Student: The target is PTS Glc IIA from Lactobacillus: MLNFFKRNETIYSPCSGLFKTIDEVNDELFASKKMGDGFAVVPSDTEIYSPITGVITMLAPSKHAIGIESKNGTEIMIHMGIDTVELNGTPFNIKIKKGDKVKRGQLIANFDYKQAKDAGKETDVIVIILNIKNIDLDQTSMSQVNSQTEIGSLPK

The starting minibinder is: DFKELFKIISAIKDKKLRKVVKKAILKGGNGISDFNDAESFKEAFKKMGLTDEQVDEVMKIVAKLR

Predicted structure:
């Protein structure tokens, strides 16, 4: 009976840092929610963790973006920084490959955000829930988060 | 379904082309449904306002993703 409330799919922060709503991201396409609802975290540490349990469906050629699909069919895209495709993979140490199974909270990358910042890039780690208009962002006071922080849940 | 468009954007290193493609998607990217039909894909980007030259460059990137 008490486990009835475990049916929602919970999305966690990919990293430690400062939480931003998706509309605060300095990228008009992401901020518009055209591709899906989401959020961002300005990282304070290099470790990037999977926000959900699932399978790696995509790794961008420049290593700055990772796709993950859950068993429920939820697909998220993690975009590390803004315009970081231009950095040719240099700030990214990727720990996974397409087809890998990952657990929520598993280390999937290290993002050298200081190197990206030195190259003139904004460092927002952006999480997009593809094709979903509304995330239940049921957190109360979100400025500082880490990989154990629940950002929100997806209704089923 | 924006999964394929996300993959395409993530492969565009040229800043100018990437901005144009992002703007096109923002304005009307709902019409792209079959990335295996090259002509349908080209026509969708032309309708979104890309020049023939920009469309050709995007199609080269799409071919590399296949």
């Amino acid at each position: 009976m008490l486990n009835f409330f475990k049916r929602n799919e919970t999305i966690y922060s990919p990293c430690s840092g400062l939480f931003k709503t998706i509309d605060e991201v300095n990228d008009e396409l992401f901020a518009s929610k055209k591709m899906g609802d989401g959020f961002a975290v300005v990282p304070s540490d290099t470790e990037i963790y999977s926000p959900i349990t699932g399978v790696i469906t995509m790794l961008a050629p420049s290593k700055h973006a990772i796709g993950i699909e859950s068993k429920n069919g939820t697909e998220i895209m993690i975009h590390m920084g803004i315009d970081t495709v231009e950095l040719n993979g240099t700030p990214f140490n990727i720990k996974i490959k397409k087809g890998d199974k990952v657990k929520r909270g598993q280390l999937i990358a290290n993002f050298d955000y200081k190197q990206a910042k030195d190259a003139g890039k904004e460092t927002d780690v952006i999480v997009i829930i593809l094709n979903i208009k509304n995330i239940d962002l049921d957190q109360t006071s979100m400025s500082q988060v880490n990989s154990q922080t629940e950002i929100g849940s997806l209704p089923k | 379904d924006f999964k394929e468009l996300f993959k395409i954007i993530s492969a565009i290193k040229d800043k100018k082309l990437r901005k144009v493609v992002k703007k096109a998607i923002l304005k009307g990217g709902n019409g792209i449904s079959d990335f295996n039909d090259a002509e349908s894909f080209k026509e969708a980007f032309k309708k979104m306002g890309l020049t023939d030259e920009q469309v050709d460059e995007v199609m080269k990137i799409v071919a590399k993703l296949r």

Tutor: Every structure and outcome here is a computed estimate, not a measurement.

Student: Is binding better after changing the binder's Lys3 to Tyr, Arg18 to Ser and Lys23 to Pro?

Tutor: It's predicted to be far worse, with no reliable bound arrangement. The substitutions remove the charges that paired Lys3 with target Glu75, and Arg18 with target Asp83 and Glu86. Proline may also disrupt the second helix.

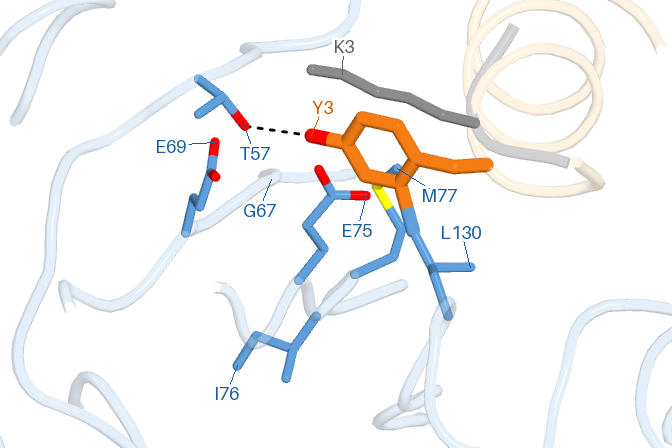
Lys3 to Tyr near target Glu75 and Met77, with the old side chain gray, the new one orange and target residues blue. These views use one predicted model apiece and draw its polar contacts as dashes; some don't hold up in repeat predictions, and the text doesn't count them.

Student: What is the expected outcome of Lys3 to Glu, Ser10 to Asp and Asn30 to Lys?

Tutor: Probably much weaker binding. Glu3 replaces a salt bridge with like charge beside target Glu75, a likely penalty even though Asp10 gains hydrogen bonds to target His64 and His79.

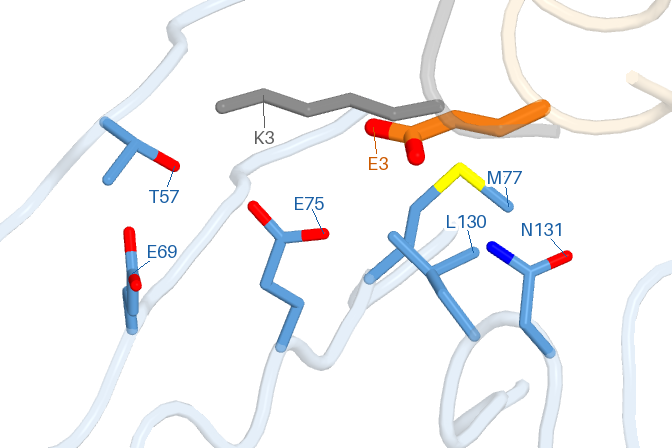
Lys3 to Glu near target Glu69 and Glu75.

Student: Should I expect Lys7 to Val, Arg18 to His and Lys22 to Arg to leave binding intact?

Tutor: Expect a large drop. Val7 and Arg22 preserve the old contacts, but His18, shorter and mostly neutral, keeps only target Val85. Losing the bridges to target Asp83 and Glu86 is the likeliest cause.

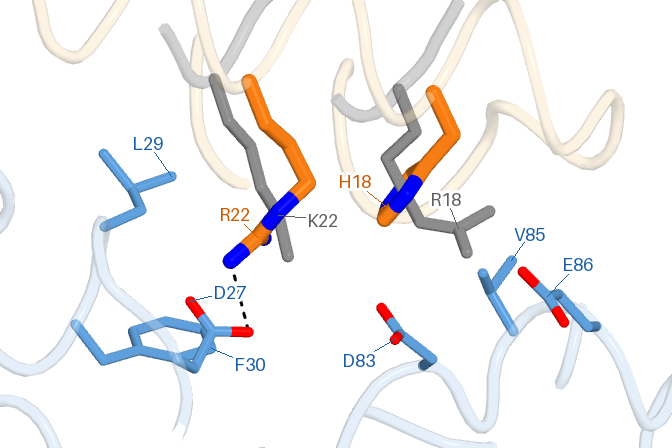
Arg18 to His and Lys22 to Arg near target Asp27, Asp83 and Glu86.

Student: Judge the mutant with Lys3 to Phe, Leu5 to Glu and Gly28 to Arg: does binding drop?

Tutor: Yes, the prediction falls. Phe3 still rests against target Met77 and Leu130 but cannot pair with Glu75. Arg28 adds a backbone hydrogen bond to target Lys34, apparently too little compensation.

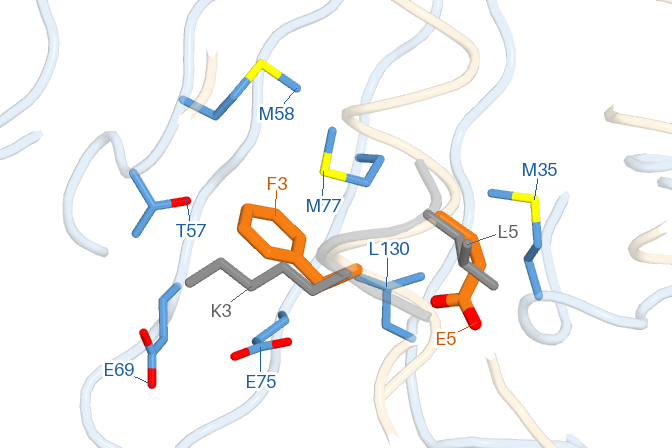
Lys3 to Phe and Leu5 to Glu near target Met35, Glu75 and Met77.

Student: Is Phe6 to Leu, Ile9 to Val, Arg18 to Lys and Gly28 to Ala a downgrade from the current lead?

Tutor: Yes, a large predicted downgrade. Phe6 sat among target Phe30, Met35, Met58, Met77 and His79, and the smaller leucine misses Met58 and His79. Lys18 bridges to target Asp83 but loses Glu86 and Val85. Either loss could matter.

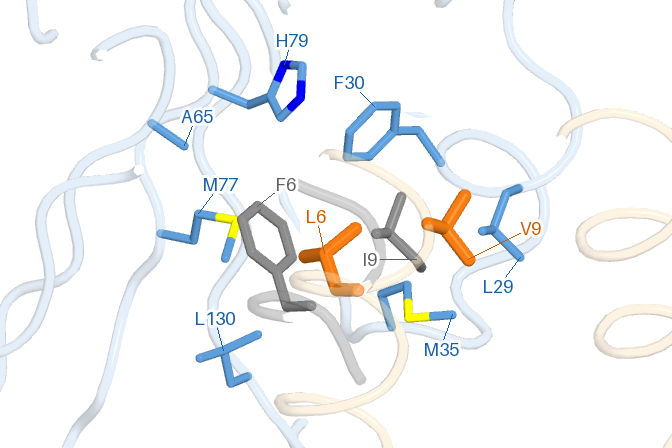
Phe6 to Leu and Ile9 to Val near target Phe30, Met35 and Met77.

Student: How do Asp1 to Phe, Phe2 to Met, Lys3 to Ala and Arg18 to Phe affect recognition?

Tutor: Modelled recognition suffers badly. The binder's first residues lose their hydrogen bonds to target Asn131, Ala3 only grazes target Glu75, and Phe18 offers the acids no charge.

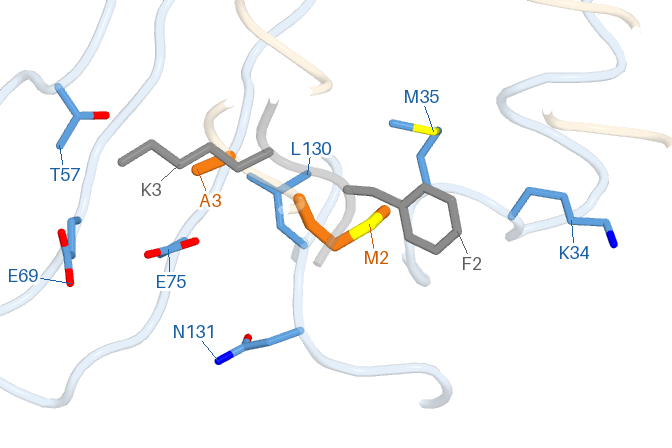
Lys3 to Ala and Phe2 to Met near target Met35, Glu75 and Asn131.

Student: Is binding better after Asp1 to Met, Lys7 to Glu, Ile9 to Leu and Ser10 to Asp?

Tutor: No, it's computed to be worse. Asp10 again hydrogen-bonds to target His64 and His79, but Glu7 and Leu9 lose their packing against target Met58 and Met35. The polar gain seemingly cannot cover the losses.

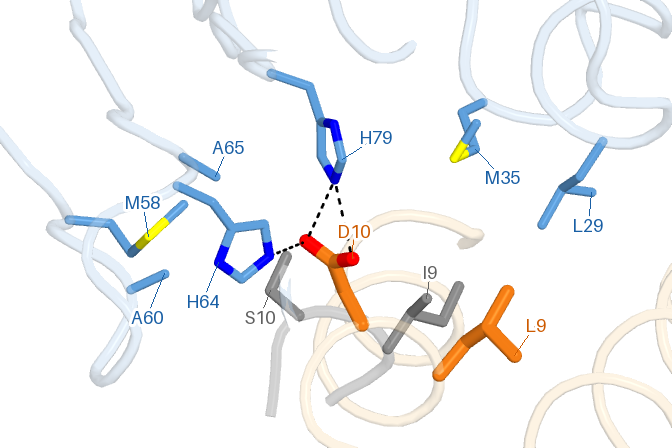
Ser10 to Asp and Ile9 to Leu near target Met35, His64 and His79.

Student: What should I expect from Phe6 to Leu, Lys13 to Ile, Ile25 to Val and Gly28 to Asn?

Tutor: Greatly diminished binding is predicted, without a dependable complex to inspect. The ring at position 6 is gone again, as is the lysine that hydrogen-bonded to target Asn88.

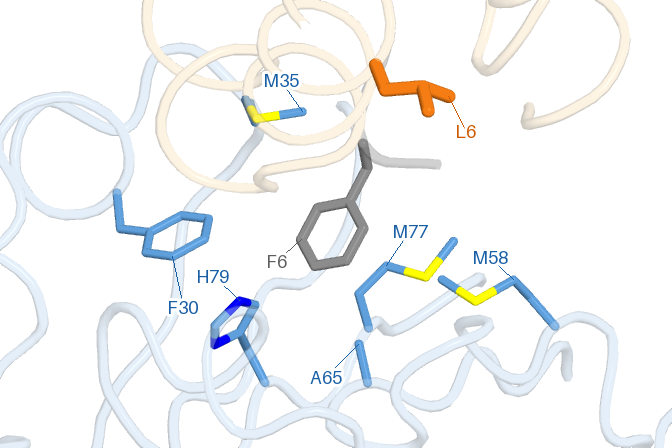
Phe6 to Leu, overlaid on the lead's pose, near target Phe30, Met35 and Met77.

Student: Would Phe6 to Asn, Lys7 to Leu, Lys22 to Tyr and Ile25 to Met change binding?

Tutor: Yes, much for the worse in the prediction, and the placement is uncertain. Small, polar asparagine is plausibly a poor match for the greasy methionines that surrounded Phe6.

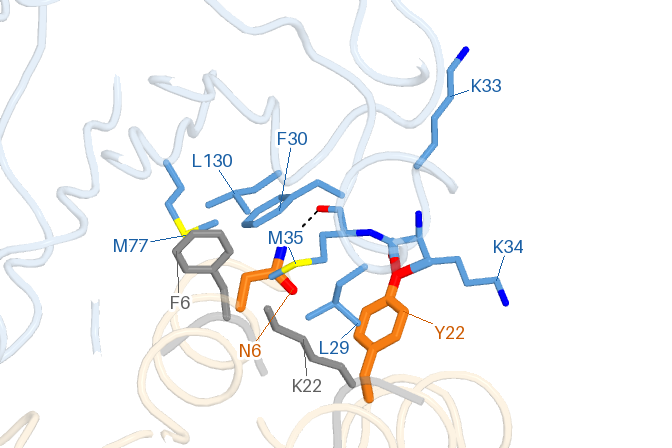
Phe6 to Asn and Lys22 to Tyr near target Leu29, Met35 and Met77.

Student: Does binding drop with Lys3 to Arg, Ser10 to Val, Ile25 to Val and Gly29 to Pro?

Tutor: No, it's predicted to climb. Arg3 keeps the bridge to target Glu75, and Val10 nestles against target Ala60 and Ala65, which serine only brushed. Val25 still meets target Leu29. Binder Gly28 and Asn30 gain hydrogen bonds to target Lys34, perhaps because proline stiffens their loop. The credit can't be divided, and all four substitutions enter the current lead.

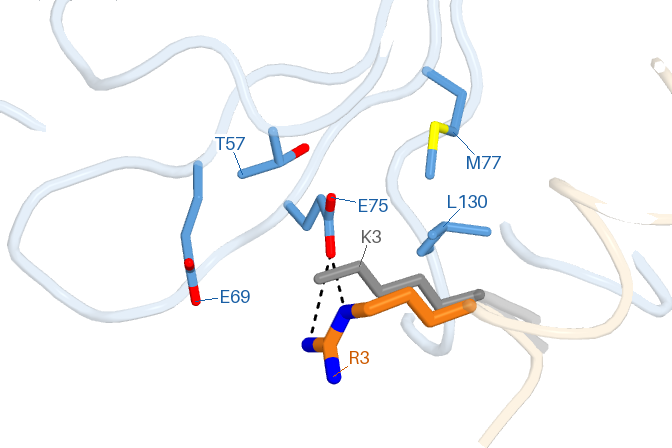
Lys3 to Arg near target Glu69 and Glu75.

Student: Is Phe2 to Ile, Phe6 to Met, Val10 to Ile and Arg18 to Asp a downgrade?

Tutor: Yes, a steep predicted one, with no convincing docked structure. Both rings that lay against target Met35 are removed, and Asp18 would bring negative charge toward target Asp83 and Glu86.

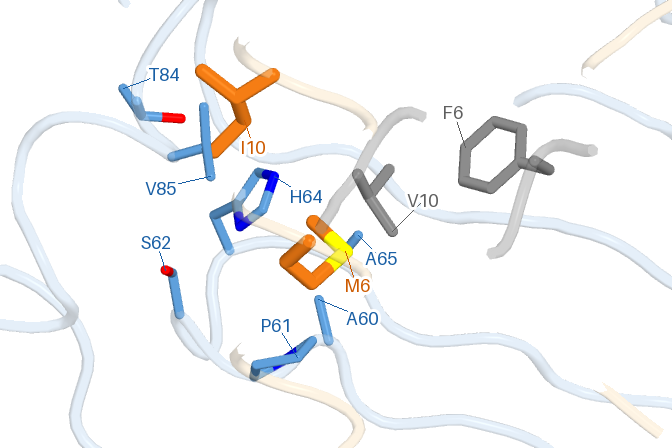
Phe6 to Met and Val10 to Ile, overlaid on the lead's pose, near target Ala60, His64 and Ala65.

Student: What happens to recognition with Ile12 to Leu, Arg18 to Lys, Val25 to His and Gly28 to Ala?

Tutor: It suffers severely in the prediction, leaving no trustworthy contacts. Lysine may not span the target's acids as arginine's broad tip does, and polar His25 may suit target Leu29 poorly.

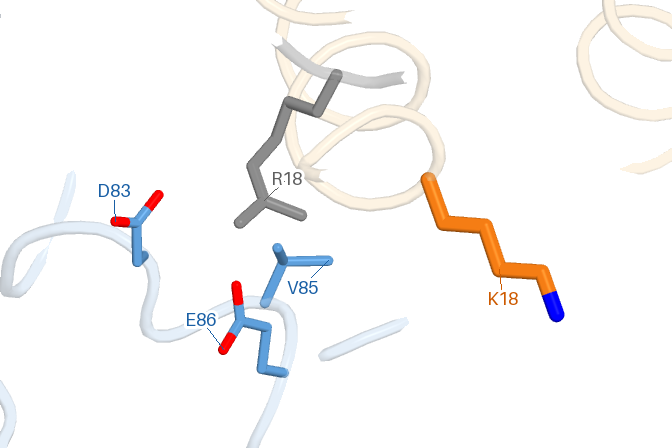
Arg18 to Lys, overlaid on the lead's pose, near target Asp83, Val85 and Glu86.

Student: Is binding better after Lys13 to Glu, Lys15 to Arg, Pro29 to Arg and Leu65 to Val?

Tutor: Not better; predicted binding is about unchanged. Glu13 trades a hydrogen bond to target Asn88 for one to Ser62. Arg15 keeps target Glu86, loses Asp83 and nears the like-charged Lys121, while Val65 settles against target Pro61. These may cancel out, and the current lead stays.

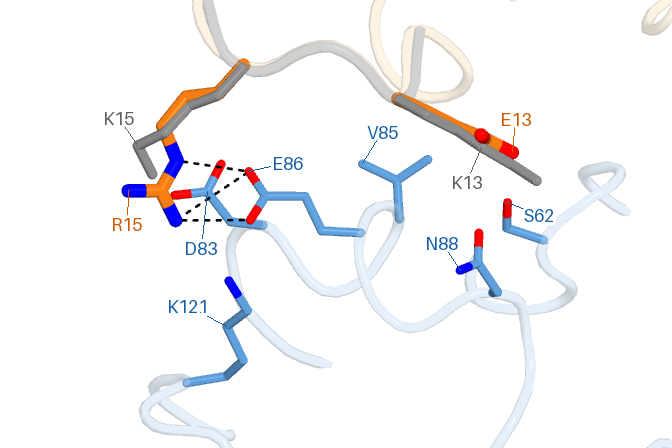
Lys13 to Glu and Lys15 to Arg near target Ser62, Glu86 and Asn88.

Student: What is the expected outcome of Lys22 to His, Val25 to Ile and Gly28 to Gln?

Tutor: Probably improved binding. The restored Ile25 reaches target Lys34 and Met35 as well as Leu29, which may help. His22 stays against Leu29 but gives up the bridge to target Asp27, so that bridge looks dispensable. Gln28 retains the backbone bond to Lys34. This mutant becomes the current lead.

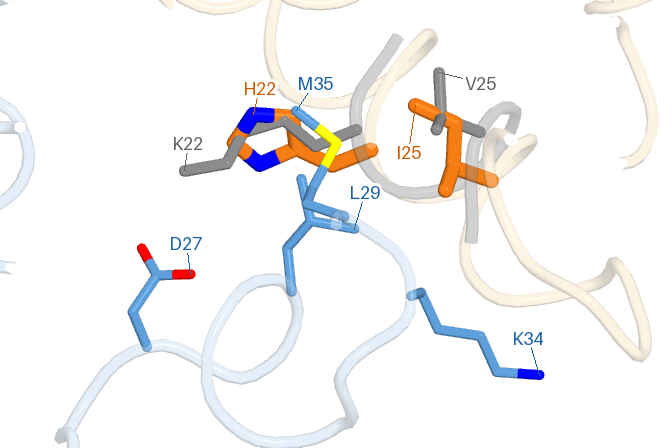
Val25 to Ile and Lys22 to His near target Asp27, Leu29 and Met35.

Student: Should Lys13 to Tyr, Arg18 to Phe, His22 to Val and Leu26 to Trp leave binding intact?

Tutor: No, expect it to weaken sharply, with no settled binding position. Phe18 cannot replace arginine's salt bridges, and bulky Trp26 might crowd target Glu28 and Leu29, where leucine rested.

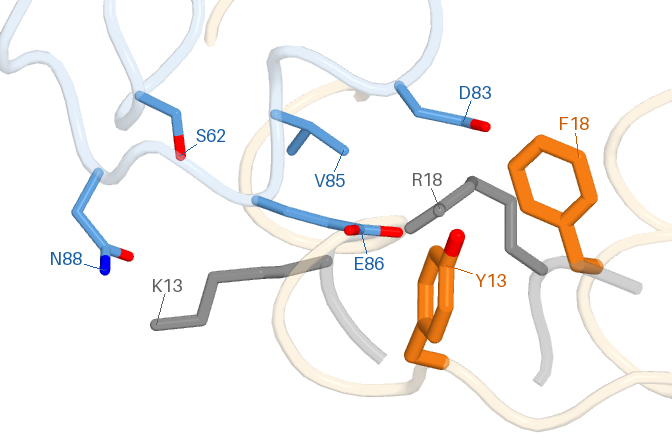
Arg18 to Phe and Lys13 to Tyr, overlaid on the lead's pose, near target Asp83, Glu86 and Asn88.

Student: Judge Lys7 to Val, Val10 to Ser, His22 to Lys and Gly31 to Pro: does binding drop?

Tutor: Yes, modelled binding drops. Val7 forfeits the bridge Lys7 makes to target Glu75 in the current lead. Ser10 keeps the backbone bond to target His64 but loses valine's packing against His79. Lys22 regains target Asp27, apparently without making up the difference.

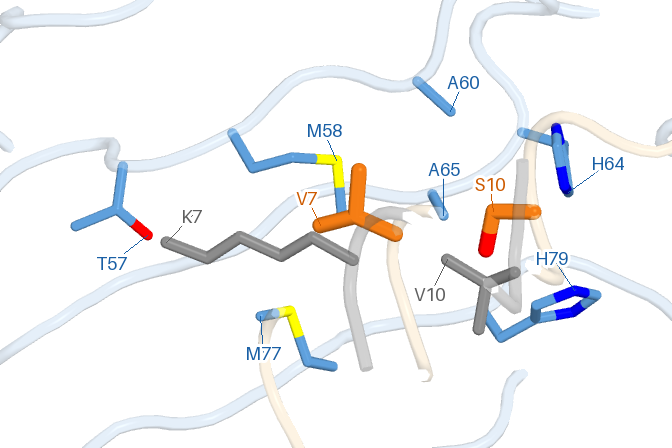
Val10 to Ser and Lys7 to Val near target Met58, His64 and His79.

Student: Would Arg18 to Met, Ile25 to Tyr and Gly31 to Trp be a downgrade?

Tutor: Yes, a major predicted downgrade, with no credible complex. Methionine is long but lacks the charge for target Asp83 and Glu86, and tyrosine may be too large for isoleucine's niche.

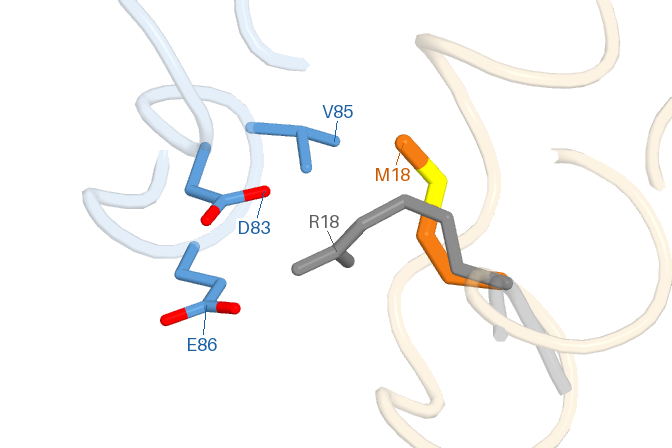
Arg18 to Met, overlaid on the lead's pose, near target Asp83, Val85 and Glu86.

Student: How is recognition affected by Arg3 to Pro, Lys7 to Phe, Leu26 to Gly and Gly31 to Ala?

Tutor: Predicted recognition suffers greatly. Phe7 spreads from target Met58 to Ala65 and Met77, but the bridges from positions 3 and 7 to Glu75 disappear, as does Arg3's to target Glu69. Gly26 loses target Glu28 and Leu29. Proline and glycine may also loosen their helices.

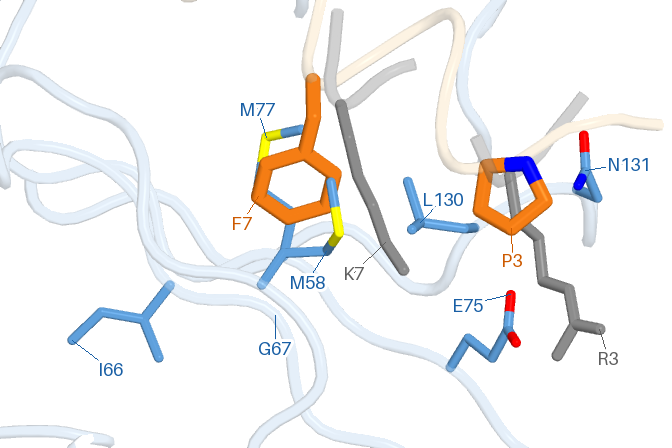
Lys7 to Phe and Arg3 to Pro near target Met58, Glu75 and Met77.

Student: Which design comes out best, then?

Tutor: The current lead, predicted to bind better than the start through a confidently modelled interface. It carries Lys3 to Arg, Ser10 to Val, Lys22 to His, Gly28 to Gln and Gly29 to Pro: DFRELFKIIVAIKDKKLRKVVHKAILKQPNGISDFNDAESFKEAFKKMGLTDEQVDEVMKIVAKLR

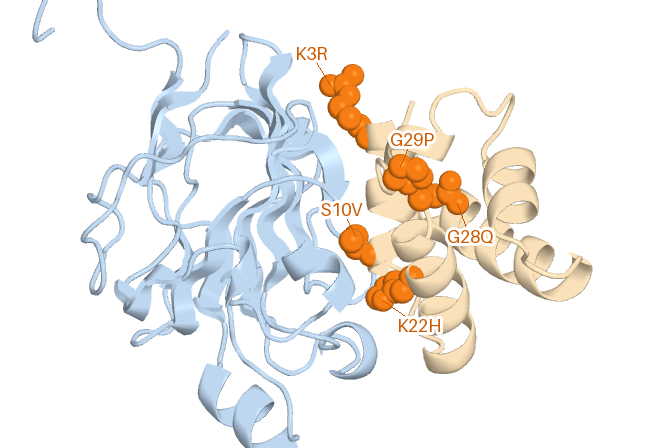
The final complex, with the target pale blue, the binder pale orange and side chains that differ from the start as orange spheres.

Student: What does this target want from a binder?

Tutor: The predictions favor a hydrophobic centre flanked by positive charges. Keep Phe6 against target Met35, Met77, Ile128 and Leu130, with Phe2 and Ile9 alongside. Use a small nonpolar residue like Val10 near target His79, and aliphatic Ile25 and Leu26 around target Leu29. The loop backbone at positions 28 and 29 should reach target Lys34.

On one flank, Arg3 and Lys7 meet target Glu75, with Arg3 also reaching Glu69. On the other, Arg18 spans target Asp83 and Glu86. Every mutant replacing Arg18 or Phe6 is predicted to be far worse, although substitutions always come in groups, so individual roles remain inferences. The predictions argue against acidic or neutral residues facing those acids, smaller side chains at position 6, rings at position 25 and proline within the binding helices.